# Fitting a nanobody to mitochondrial single-stranded DNA-binding protein

How does a binder cover a surface where greasy and aromatic side chains lie among charges and hydrogen-bonding groups? This site on a rosid mitochondrial single-stranded DNA-binding protein offers that mixture across its strands and loops, so a partner must bury nonpolar surface without stranding polar atoms. Every structure here is computed, and every effect reflects how a prediction rates the interface, with nothing measured.

Target sequence: MAILVGKAGQTPLQKRLRSGRMVTLFSVGTGGIRNNRRPLDNEDPKEYANRSAVQWHRVTVYPENLGNIVMKHVSPGLSSVLYLEGNLETKIFTDPVTGLVRRIREVAIRRNGTFMIFFFHC

Starting nanobody: QVQLQESGGGLVQAGGSLRLSCAASGTTFDINDMGWYRQAPGKEREFVATIYHDGDTGYADSVKGRFTISRDNAKNTVYLQMNSLKPEDTAVYYCAVSSFLRPDKYYWGQGTQVTVSS

Folding the sequences together gives this model.
């Protein structure tokens, strides 16, 4: 079980699986590498800032009712904070255009997972 | 609506260098994977180079060591530095964006001509 807290990156979309099941996809941006150590004495500010760069996560929502909530409420550009619990899964993807094989990490929100939105106005 | 605009193509002698640029709009640039592809007359479009949202790169064997892909997220731009050019590199070069959530879905630019003379 993985927990992510972050912001939406892209407009969510829905995809019909081969089984006929509808799933919802969206992205969550979190802080970059989180490091409890303080900046090193010889570390310049650019190197420190780069360690904090945003990391993007692919999220797949399998329960249809929860996916519909995501479609309705998740939007890029809002100052909302997303909380989610899901399974950390890796898929093998062979890109049909490049022919390259990729390991794509995702957070799968299944029956044992959860999703919440904390709205924040600027 | 994703829009891609390539630039930097032209005529160059063998052994020379060119730098291609592709400016992207209508998308969150830092989340997407970007790449360069080429098509010579009478041939199928072929993969050249890709740069992923996390900075990892991939290259076709025919260009490895000669071409370098890079990105500038602040300018929403991807670059292809092409060194040690050969006549075989002559083609129309296309920029493409792969959707983060649908990585099998690509958006294509109009292309820029690169011609390498002997």
């Amino acid at each position: 079980m993985a927990i992510l807290v972050g912001k939406a990156g892209q407009t969510p979309l829905q995809k019909r699986l081969r089984s006929g099941r509808m799933v919802t996809l969206f992205s969550v941006g979190t802080g970059g590498i989180r490091n409890n150590r303080r900046p090193l004495d010889n570390e310049d500010p650019k190197e420190y800032a780069n360690r904090s760069a945003v990391q993007w996560h692919r999220v797949t929502v399998y329960p249809e009712n929860l996916g519909n909530i995501v479609m309705k409420h998740v939007s890029p550009g809002l100052s909302s904070v997303l909380y989610l619990e899901g399974n950390l899964e890796t898929k093998i993807f062979t890109d049909p255009v490049t022919g390259l094989v990729r390991r794509i990490r995702e957070v799968a929100i299944r029956r044992n997972g959860t999703f919440m939105i904390f709205f924040f106005h600027c | 609506q994703v829009q891609l605009q390539e630039s930097g193509g032209g005529l160059v002698q063998a052994g020379g260098s060119l730098r291609l640029s592709c400016a992207a709009s209508g998308t969150t640039f830092d989340i997407n994977d970007m790449g360069w592809y080429r098509q010579a007359p009478g041939k199928e479009r072929e993969f050249v180079a890709t740069i992923y949202h996390d900075g990892d790169t991939g290259y076709a064997d025919s260009v490895k060591g000669r071409f370098t892909i890079s990105r500038d997220n602040a300018k929403n731009t991807v670059y292809l530095q092409m060194n040690s050019l050969k006549p075989e590199d002559t083609a129309v070069y296309y920029c493409a964006v792969s959707s983060f959530l649908r990585p099998d879905k690509y958006y294509w630019g109009q292309g820029t001509q690169v011609t390498v003379s002997s």

Numbering is sequential along each chain and follows no antibody scheme. Each trial mutates the incumbent, the best nanobody so far, in its binding loops, CDR1, CDR2 and CDR3.

## The binding loops across the site

Trial 1. Binder Thr28 grazes target Gly9, Asp30 rests on target Trp56, and Tyr52 on target Arg102. Tyr106 hydrogen-bonds to target Asp95 and touches Val97. What does T28S+D30L+Y52F+Y106S do?

Result. It ranks worse, and no reliable pose emerges. Losing the ring at 106 may contribute, but the four mutations cannot be separated.

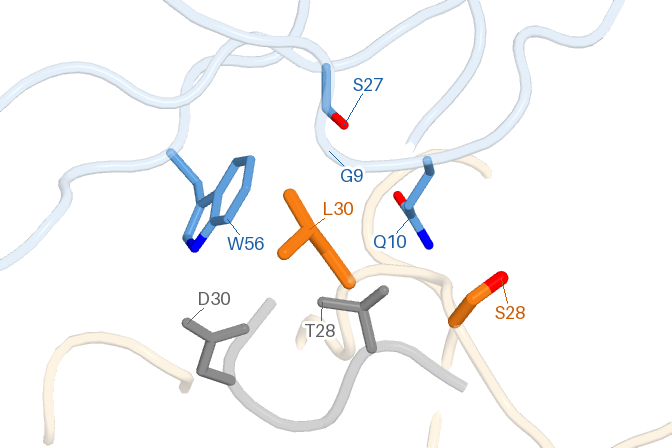
D30L+T28S is overlaid on the earlier pose, with old side chains gray, new ones orange, and target Gly9, Gln10, Ser27 and Trp56 blue. The close-ups each come from a single predicted structure, whose polar contacts are dashed; the text counts only contacts that most of the models share.

Trial 2. Binder Ile31 lies against target Gln10 and Trp56, His53 brushes that tryptophan, and binder Arg102 touches target Leu13. How does I31Q+H53Y+R102Q fare?

Result. The set is predicted to be tolerated but is not kept. Both glutamines preserve the old packing, and Gln31 adds a hydrogen bond to target Ser27. An extra bond need not improve the ranking.

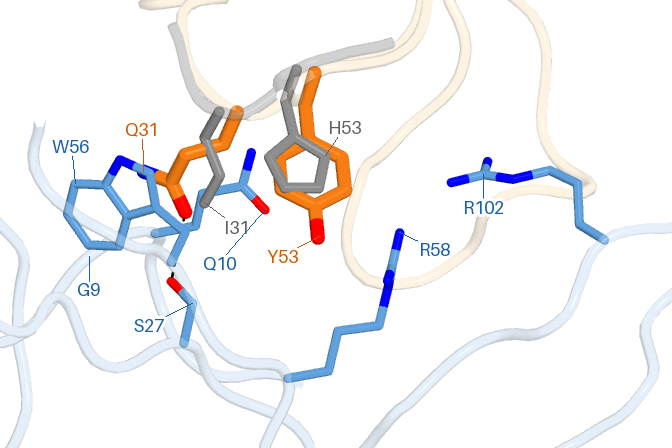
I31Q+H53Y appears with target Gln10, Ser27, Trp56 and Arg58.

Trial 3. Binder Thr50 skims target Leu100, Tyr52 meets target Arg102, and Tyr106 engages target Asp95 and Val97. What follows from T50N+Y52I+Y106L?

Result. The ranking is about level, and the starting design stays. The pose shifts, positions 50 and 52 disengage, and Leu106 finds target Pro96. Binder Asp33 loses its salt bridge to target Arg102, while Ser99 gains a hydrogen bond to target Gln10. Gains may offset losses.

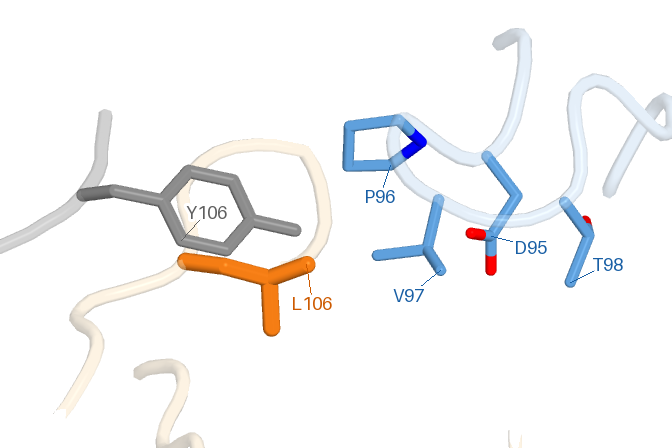
Y106L is shown beside target Asp95, Pro96, Val97 and Thr98.

Trial 4. Binder Asp33 pairs with target Arg102. Phe100 covers target Ser27, Trp56, His57 and Arg58, while Leu101 nestles among target Gln10, Leu13, Leu25, Phe26 and Ser27. What is expected of D33L+F100S+L101F?

Result. The combination is predicted to be damaging and cannot be placed with confidence. Reshaping two central side chains together plausibly spoils the fit.

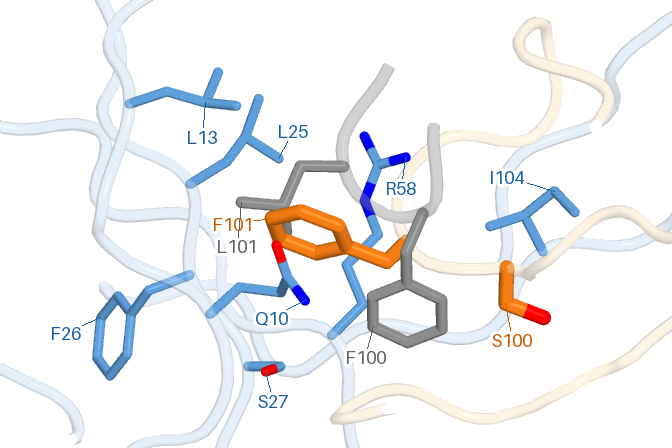
F100S+L101F is drawn with target Leu13, Leu25, Phe26 and Arg58.

Trial 5. Binder His53 brushes target Trp56, and Asp54 has no stable partner. Binder Arg102 touches target Leu13, and Asp104 lies on target Phe93 and Pro96. Where does H53N+D54E+R102Q+D104E rank?

Result. It ranks better and becomes the incumbent. Glu104 keeps its packing and forms a salt bridge with target Lys15, while Gln102 still touches target Leu13. Asn53 and Glu54 make only glancing contacts. Glutamate's extra reach at 104 is a likely explanation, though it is not isolated.

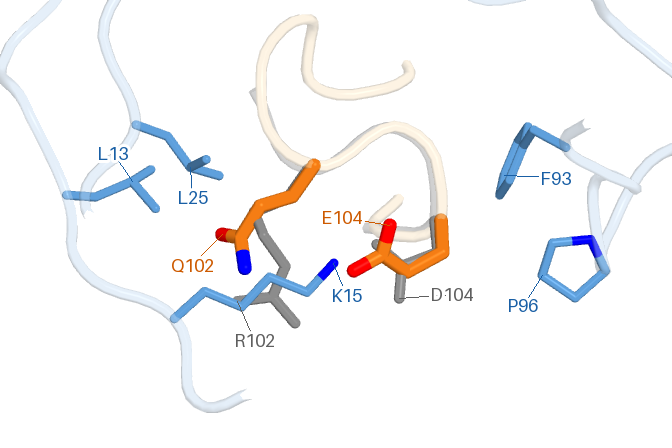
R102Q+D104E appears near target Leu13, Lys15, Phe93 and Pro96.

## The Trp56 strand and Asp95 region of the target

Trial 6. Binder Gly58 makes no lasting contact. Phe100 spans target Ser27 and Trp56 through Arg58, its backbone hydrogen-bonded to that arginine. What happens with G58K+F100I?

Result. The pair ranks worse. In a shifted pose, Ile100 loses target Ser27 and the backbone bond, and Lys58 only grazes target Val101. Isoleucine's branching near the backbone may fit poorly, or lysine may be unwelcome on this arginine-bearing surface.

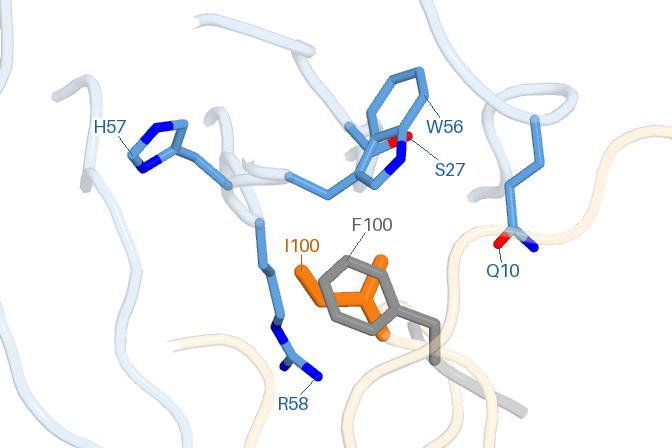
F100I is shown against target Ser27, Trp56, His57 and Arg58.

Trial 7. Binder Asp33 forms its salt bridge with target Arg102, and Tyr106 holds target Asp95 and Val97. How does D33S+Y106I compare?

Result. It is predicted to be damaging. Neither new residue keeps a stable contact, and the nanobody shifts. Releasing both attachments together may be the cost, although trial 3 loses the same polar bonds without penalty.

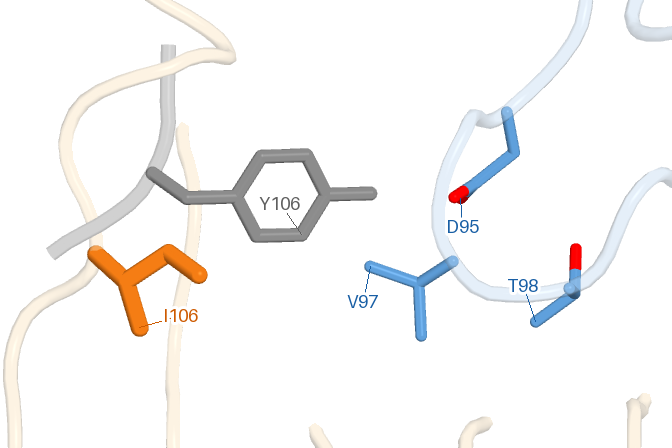
Y106I appears beside target Asp95, Val97 and Thr98.

Trial 8. Binder Asn32 and Asn53 lightly touch target Gln10 and Arg58, respectively. Tyr52 lies on target Arg102, and Tyr106 bonds to target Asp95. What comes of N32S+Y52R+N53D+Y106F?

Result. This variant ranks worse. Phe106 retains the packing but lacks the hydroxyl for the hydrogen bond. Arg52 bonds to the backbone of target Val101, yet brings positive charge close to target Arg102. Both the repulsion and the missing bond could matter.

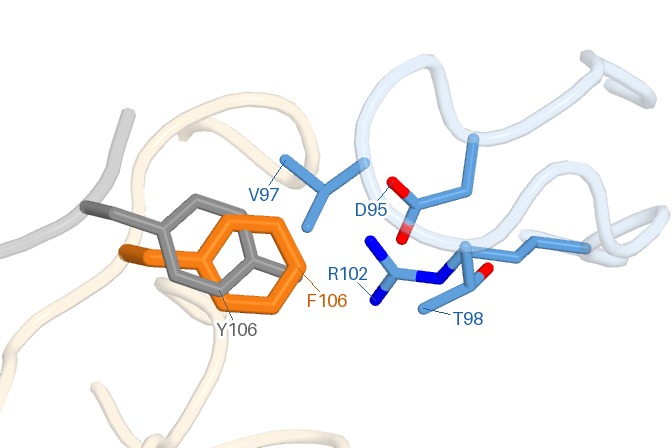
Y106F is drawn with target Asp95, Val97 and Arg102.

Trial 9. Binder Ile31 touches target Gln10 and Trp56, Gly58 is unengaged, and Phe100 covers target Ser27 and the Trp56 strand. What does I31Q+G58E+F100M change?

Result. The ranking hardly moves, so the incumbent stays. Gln31 hydrogen-bonds to target Ser27 and the Gln10 backbone. Met100 gives up target Ser27 but keeps the strand contacts and backbone bond, suggesting that a flexible nonpolar chain can replace the ring.

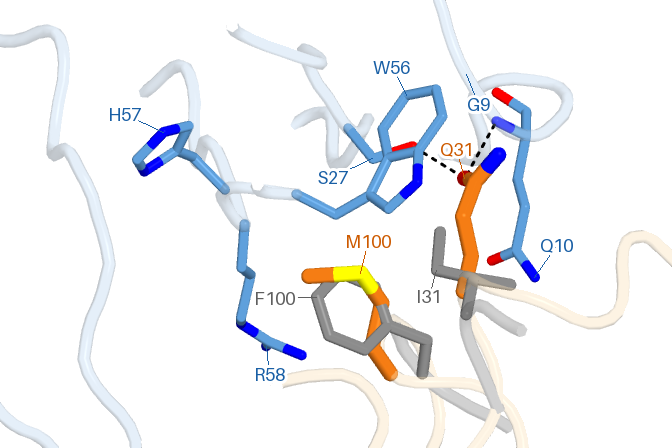
I31Q+F100M appears with target Gln10, Ser27, Trp56 and Arg58.

## The hydrophobic patch around target Leu25

Trial 10. Binder Asp33 and Tyr52 share target Arg102, Phe100 follows the target's Trp56 strand, and Leu101 occupies its Leu13, Leu25 and Phe26 patch. How does D33S+Y52W+F100Y+L101M fare?

Result. All four together are predicted to be tolerated, and none is carried forward. Tyr100 adds a hydrogen bond to the target Trp56 backbone, Met101 retains much of the patch, and Trp52 covers target Leu100 and Arg102. Ser33 loses the salt bridge, perhaps offset by a new one between binder Glu54 and target Arg58.

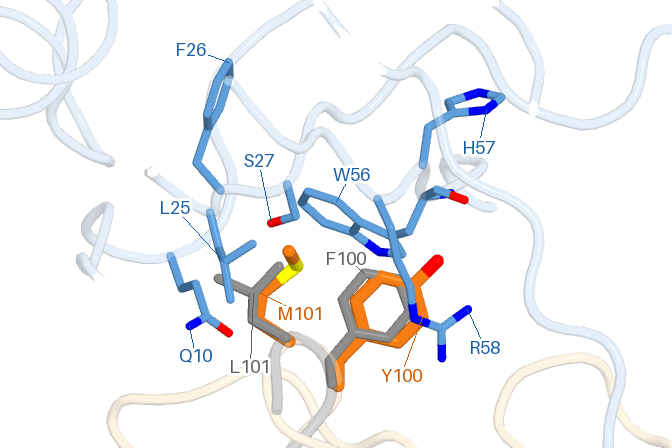
F100Y+L101M is shown among target Leu25, Phe26, Trp56 and Arg58.

Trial 11. Binder Asn32 skims target Gln10, and Glu54 skims target Arg102. Leu101 sits in the patch, and Tyr106 bonds to target Asp95. What is the effect of N32D+E54W+L101E+Y106W?

Result. It ranks far worse, with no dependable pose. Burying a carboxylate among nonpolar groups is costly, making Glu101 the leading suspect among the four.

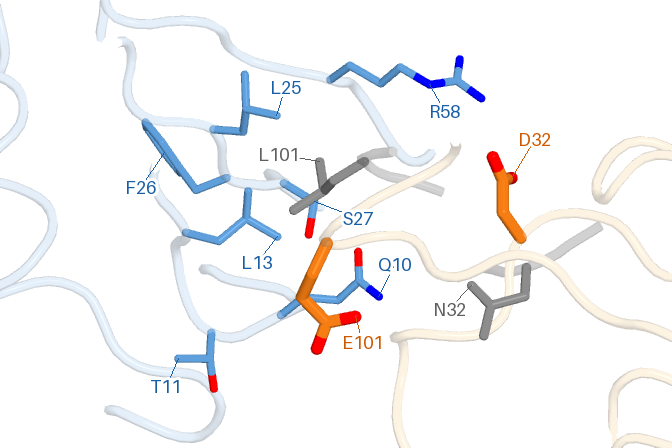
N32D+L101E is overlaid on the earlier pose near target Gln10, Leu13, Leu25 and Phe26.

Trial 12. Binder Tyr52 meets target Arg102, while Phe100 and Leu101 cover the strand and patch. Where does Y52L+F100Y+L101P land?

Result. The set is predicted to be severely damaging, and its placement is uncertain. Since Tyr100 is tolerated in trial 10, suspicion falls on proline, which constrains the backbone and lacks leucine's reach.

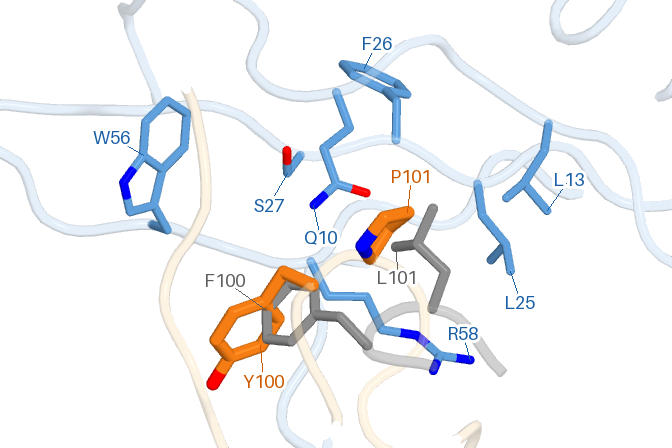
F100Y+L101P is drawn with target Leu13, Leu25, Phe26 and Trp56.

Trial 13. Binder Ile31 contacts target Gln10 and Trp56, Leu101 fills the patch, and Pro103 rests on target Phe93 and Ile104. What does I31Y+L101F+P103V do?

Result. It ranks worse. The pose shifts, Phe101 leaves the patch for target Arg58 and Ile104, and Val103 disengages. Tyr31 lies on target Trp56, which binder Phe100 loses. The added rings may displace CDR3, and removing proline may loosen it.

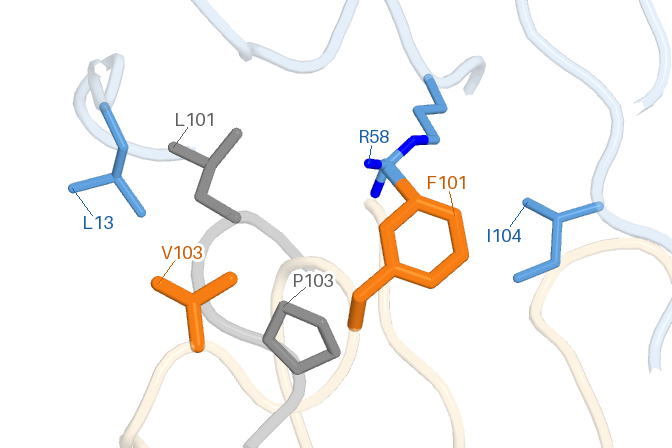
L101F+P103V appears near target Leu13, Arg58 and Ile104, with the old binder overlaid on the new pose.

## CDR1 and CDR3 around target Gln10 and Ser27

Trial 14. Binder Asp30 only grazes target Trp56 in this incumbent, while Phe100 covers that strand and target Ser27. How does D30E+F100M compare?

Result. The pair is predicted to be advantageous and is carried forward. Glu30 packs against target Gly9 and Trp56 and hydrogen-bonds to target Ser27 and the Gln10 backbone. Met100 keeps the strand, and binder Asp56 gains a salt bridge to target Arg103. The longer acid may exploit room left by the ring, though neither mutation is tested alone.

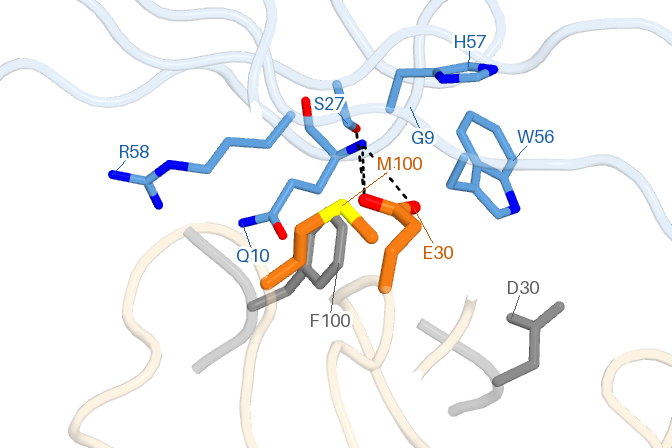
D30E+F100M is shown with target Gly9, Gln10, Ser27 and Trp56.

Trial 15. Binder Thr28 and Phe29 brush target Gln10, and Tyr106 now lies on target Arg102. Leu101 fills the patch, its backbone bonded to target Arg58. What follows from T28S+F29L+L101V+Y106P?

Result. The variant ranks far worse. The pose shifts, positions 28, 29 and 106 detach, and Glu30 loses both hydrogen bonds. Val101 still touches the patch but loses target Gln10 and the backbone bond. Valine may be too short, and proline may distort the loop.

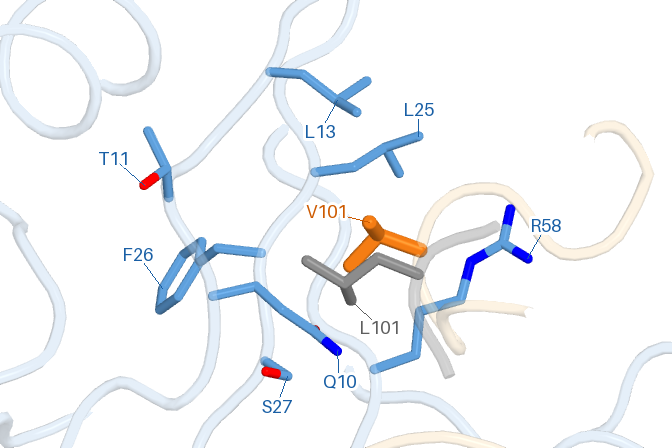
L101V appears among target Gln10, Leu13, Leu25 and Phe26.

Trial 16. Binder Asp33 pairs with target Arg102, and Leu101 contacts target Gln10, Arg58 and the patch. What about D33T+L101V?

Result. These mutations are predicted to be strongly damaging. Thr33 has no stable partner, and Val101 loses target Leu13, Leu25 and the Arg58 bond. Because trials 3 and 10 tolerate losing the salt bridge, the shorter side chain at 101 seems the likelier cause.

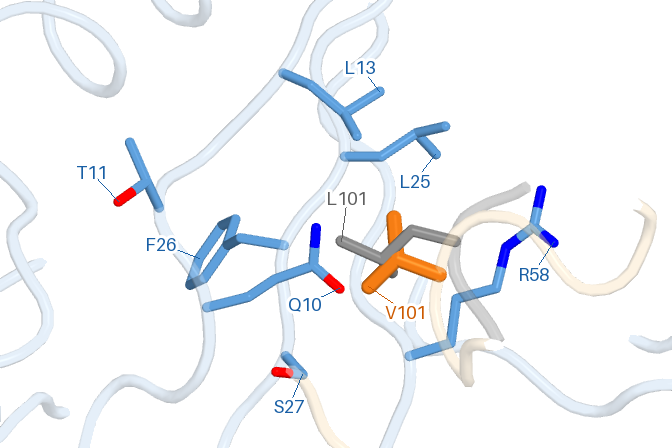
L101V is drawn beside target Leu13, Leu25, Phe26 and Arg58.

Trial 17. Binder Asp33 again starts at target Arg102, and Leu101 in the patch. How does D33F+L101F fare?

Result. It ranks far worse. Phe101 keeps leucine's partners, but Phe33 merely skims target Asp95, the pose shifts, and Glu30 loses its hydrogen bonds. Extra bulk at either position may be accommodated at the expense of contacts elsewhere.

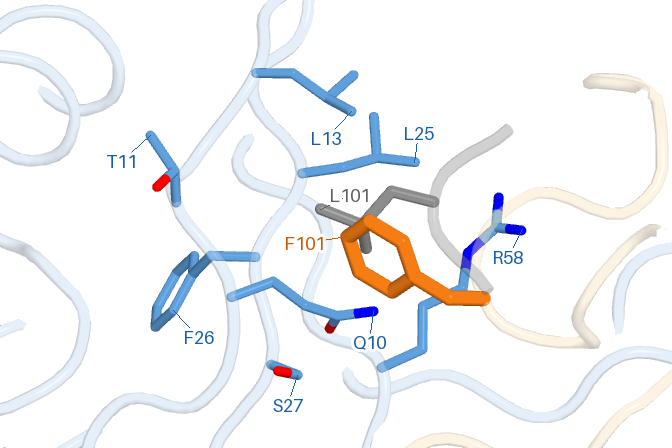
L101F is shown with target Gln10, Leu13, Leu25, Phe26 and Arg58.

## The CDR1 and CDR2 side

Trial 18. Binder Ile31 now lacks a lasting target contact, as does Met34, while Asn53 bonds to the target Trp56 backbone. What is expected of I31Q+M34L+N53Y?

Result. It ranks better and replaces the incumbent. In a shifted pose, Gln31 takes over Glu30's hydrogen bonds to target Gln10 and Ser27. Glu30 bonds instead to target Trp56, Tyr53 packs against that residue, and Leu34 stays out of contact. Gln31 accompanies no gain in trials 2 and 9, so any benefit probably depends on neighbours such as Glu30 or Leu34.

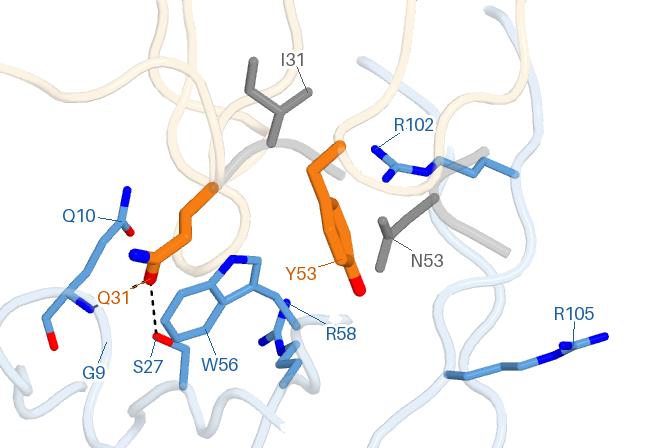
I31Q+N53Y appears with target Gly9, Gln10, Ser27 and Trp56.

Trial 19. Binder Asp33 retains its salt bridge to target Arg102, and Gly58 has no stable partner. What does D33N+G58E do?

Result. The pair is predicted to be advantageous and is kept. Asn33 only brushes target Arg102, Glu58 packs against target Leu100, and binder Thr28 gains a hydrogen bond to target Gln10. Binder Glu54 pairs with target Arg102 in this design, which may make the charge at 33 dispensable.

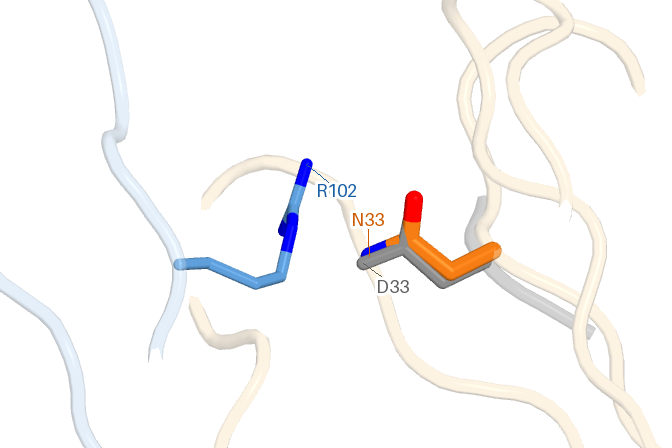
D33N is shown beside target Arg102.

## The whole interface

The best design comes from trial 19 and ranks far better than the start. It carries D30E+I31Q+D33N+M34L+H53Y+D54E+G58E+F100M+R102Q+D104E.

Final nanobody: QVQLQESGGGLVQAGGSLRLSCAASGTTFEQNNLGWYRQAPGKEREFVATIYYEGDTEYADSVKGRFTISRDNAKNTVYLQMNSLKPEDTAVYYCAVSSMLQPEKYYWGQGTQVTVSS

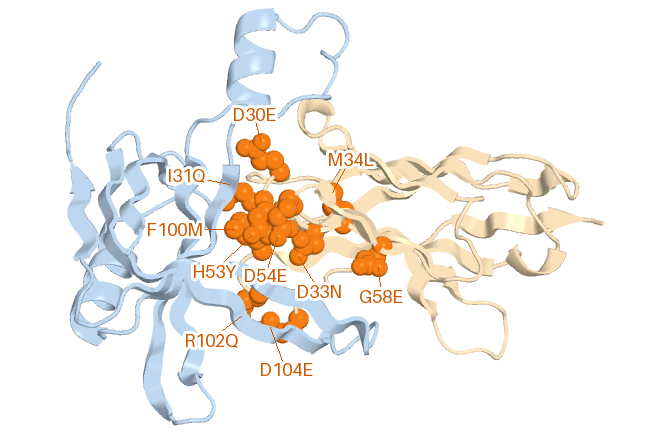
The whole final complex shows the target in pale blue, the binder in pale orange, and side chains that differ from the start as orange spheres.

The predictions favor a nonpolar centre in CDR3. Binder position 101 suits leucine against target Leu13, Leu25 and Phe26, with methionine tolerated in one combination. Position 100 suits methionine or an aromatic ring along target Trp56 to Arg58, with its backbone hydrogen bond intact.

Around that centre, they favor polar side chains with reach: Glu30 and Gln31 toward target Trp56, Gln10 and Ser27, Glu54 toward target Arg102, and Glu104 toward target Lys15. Tyr53 and Glu58 add packing. These mutations arrive in groups, so individual credit remains uncertain. Tyr106 supplies a ring and hydroxyl at target Asp95, while framework Tyr37, Phe47 and Trp108 cover target Val97, Thr98 and Leu100.

The predictions disfavor every combination placing valine, phenylalanine, proline or glutamate at binder position 101. More tentatively, they argue against serine or isoleucine at 100 and added positive charge in CDR2.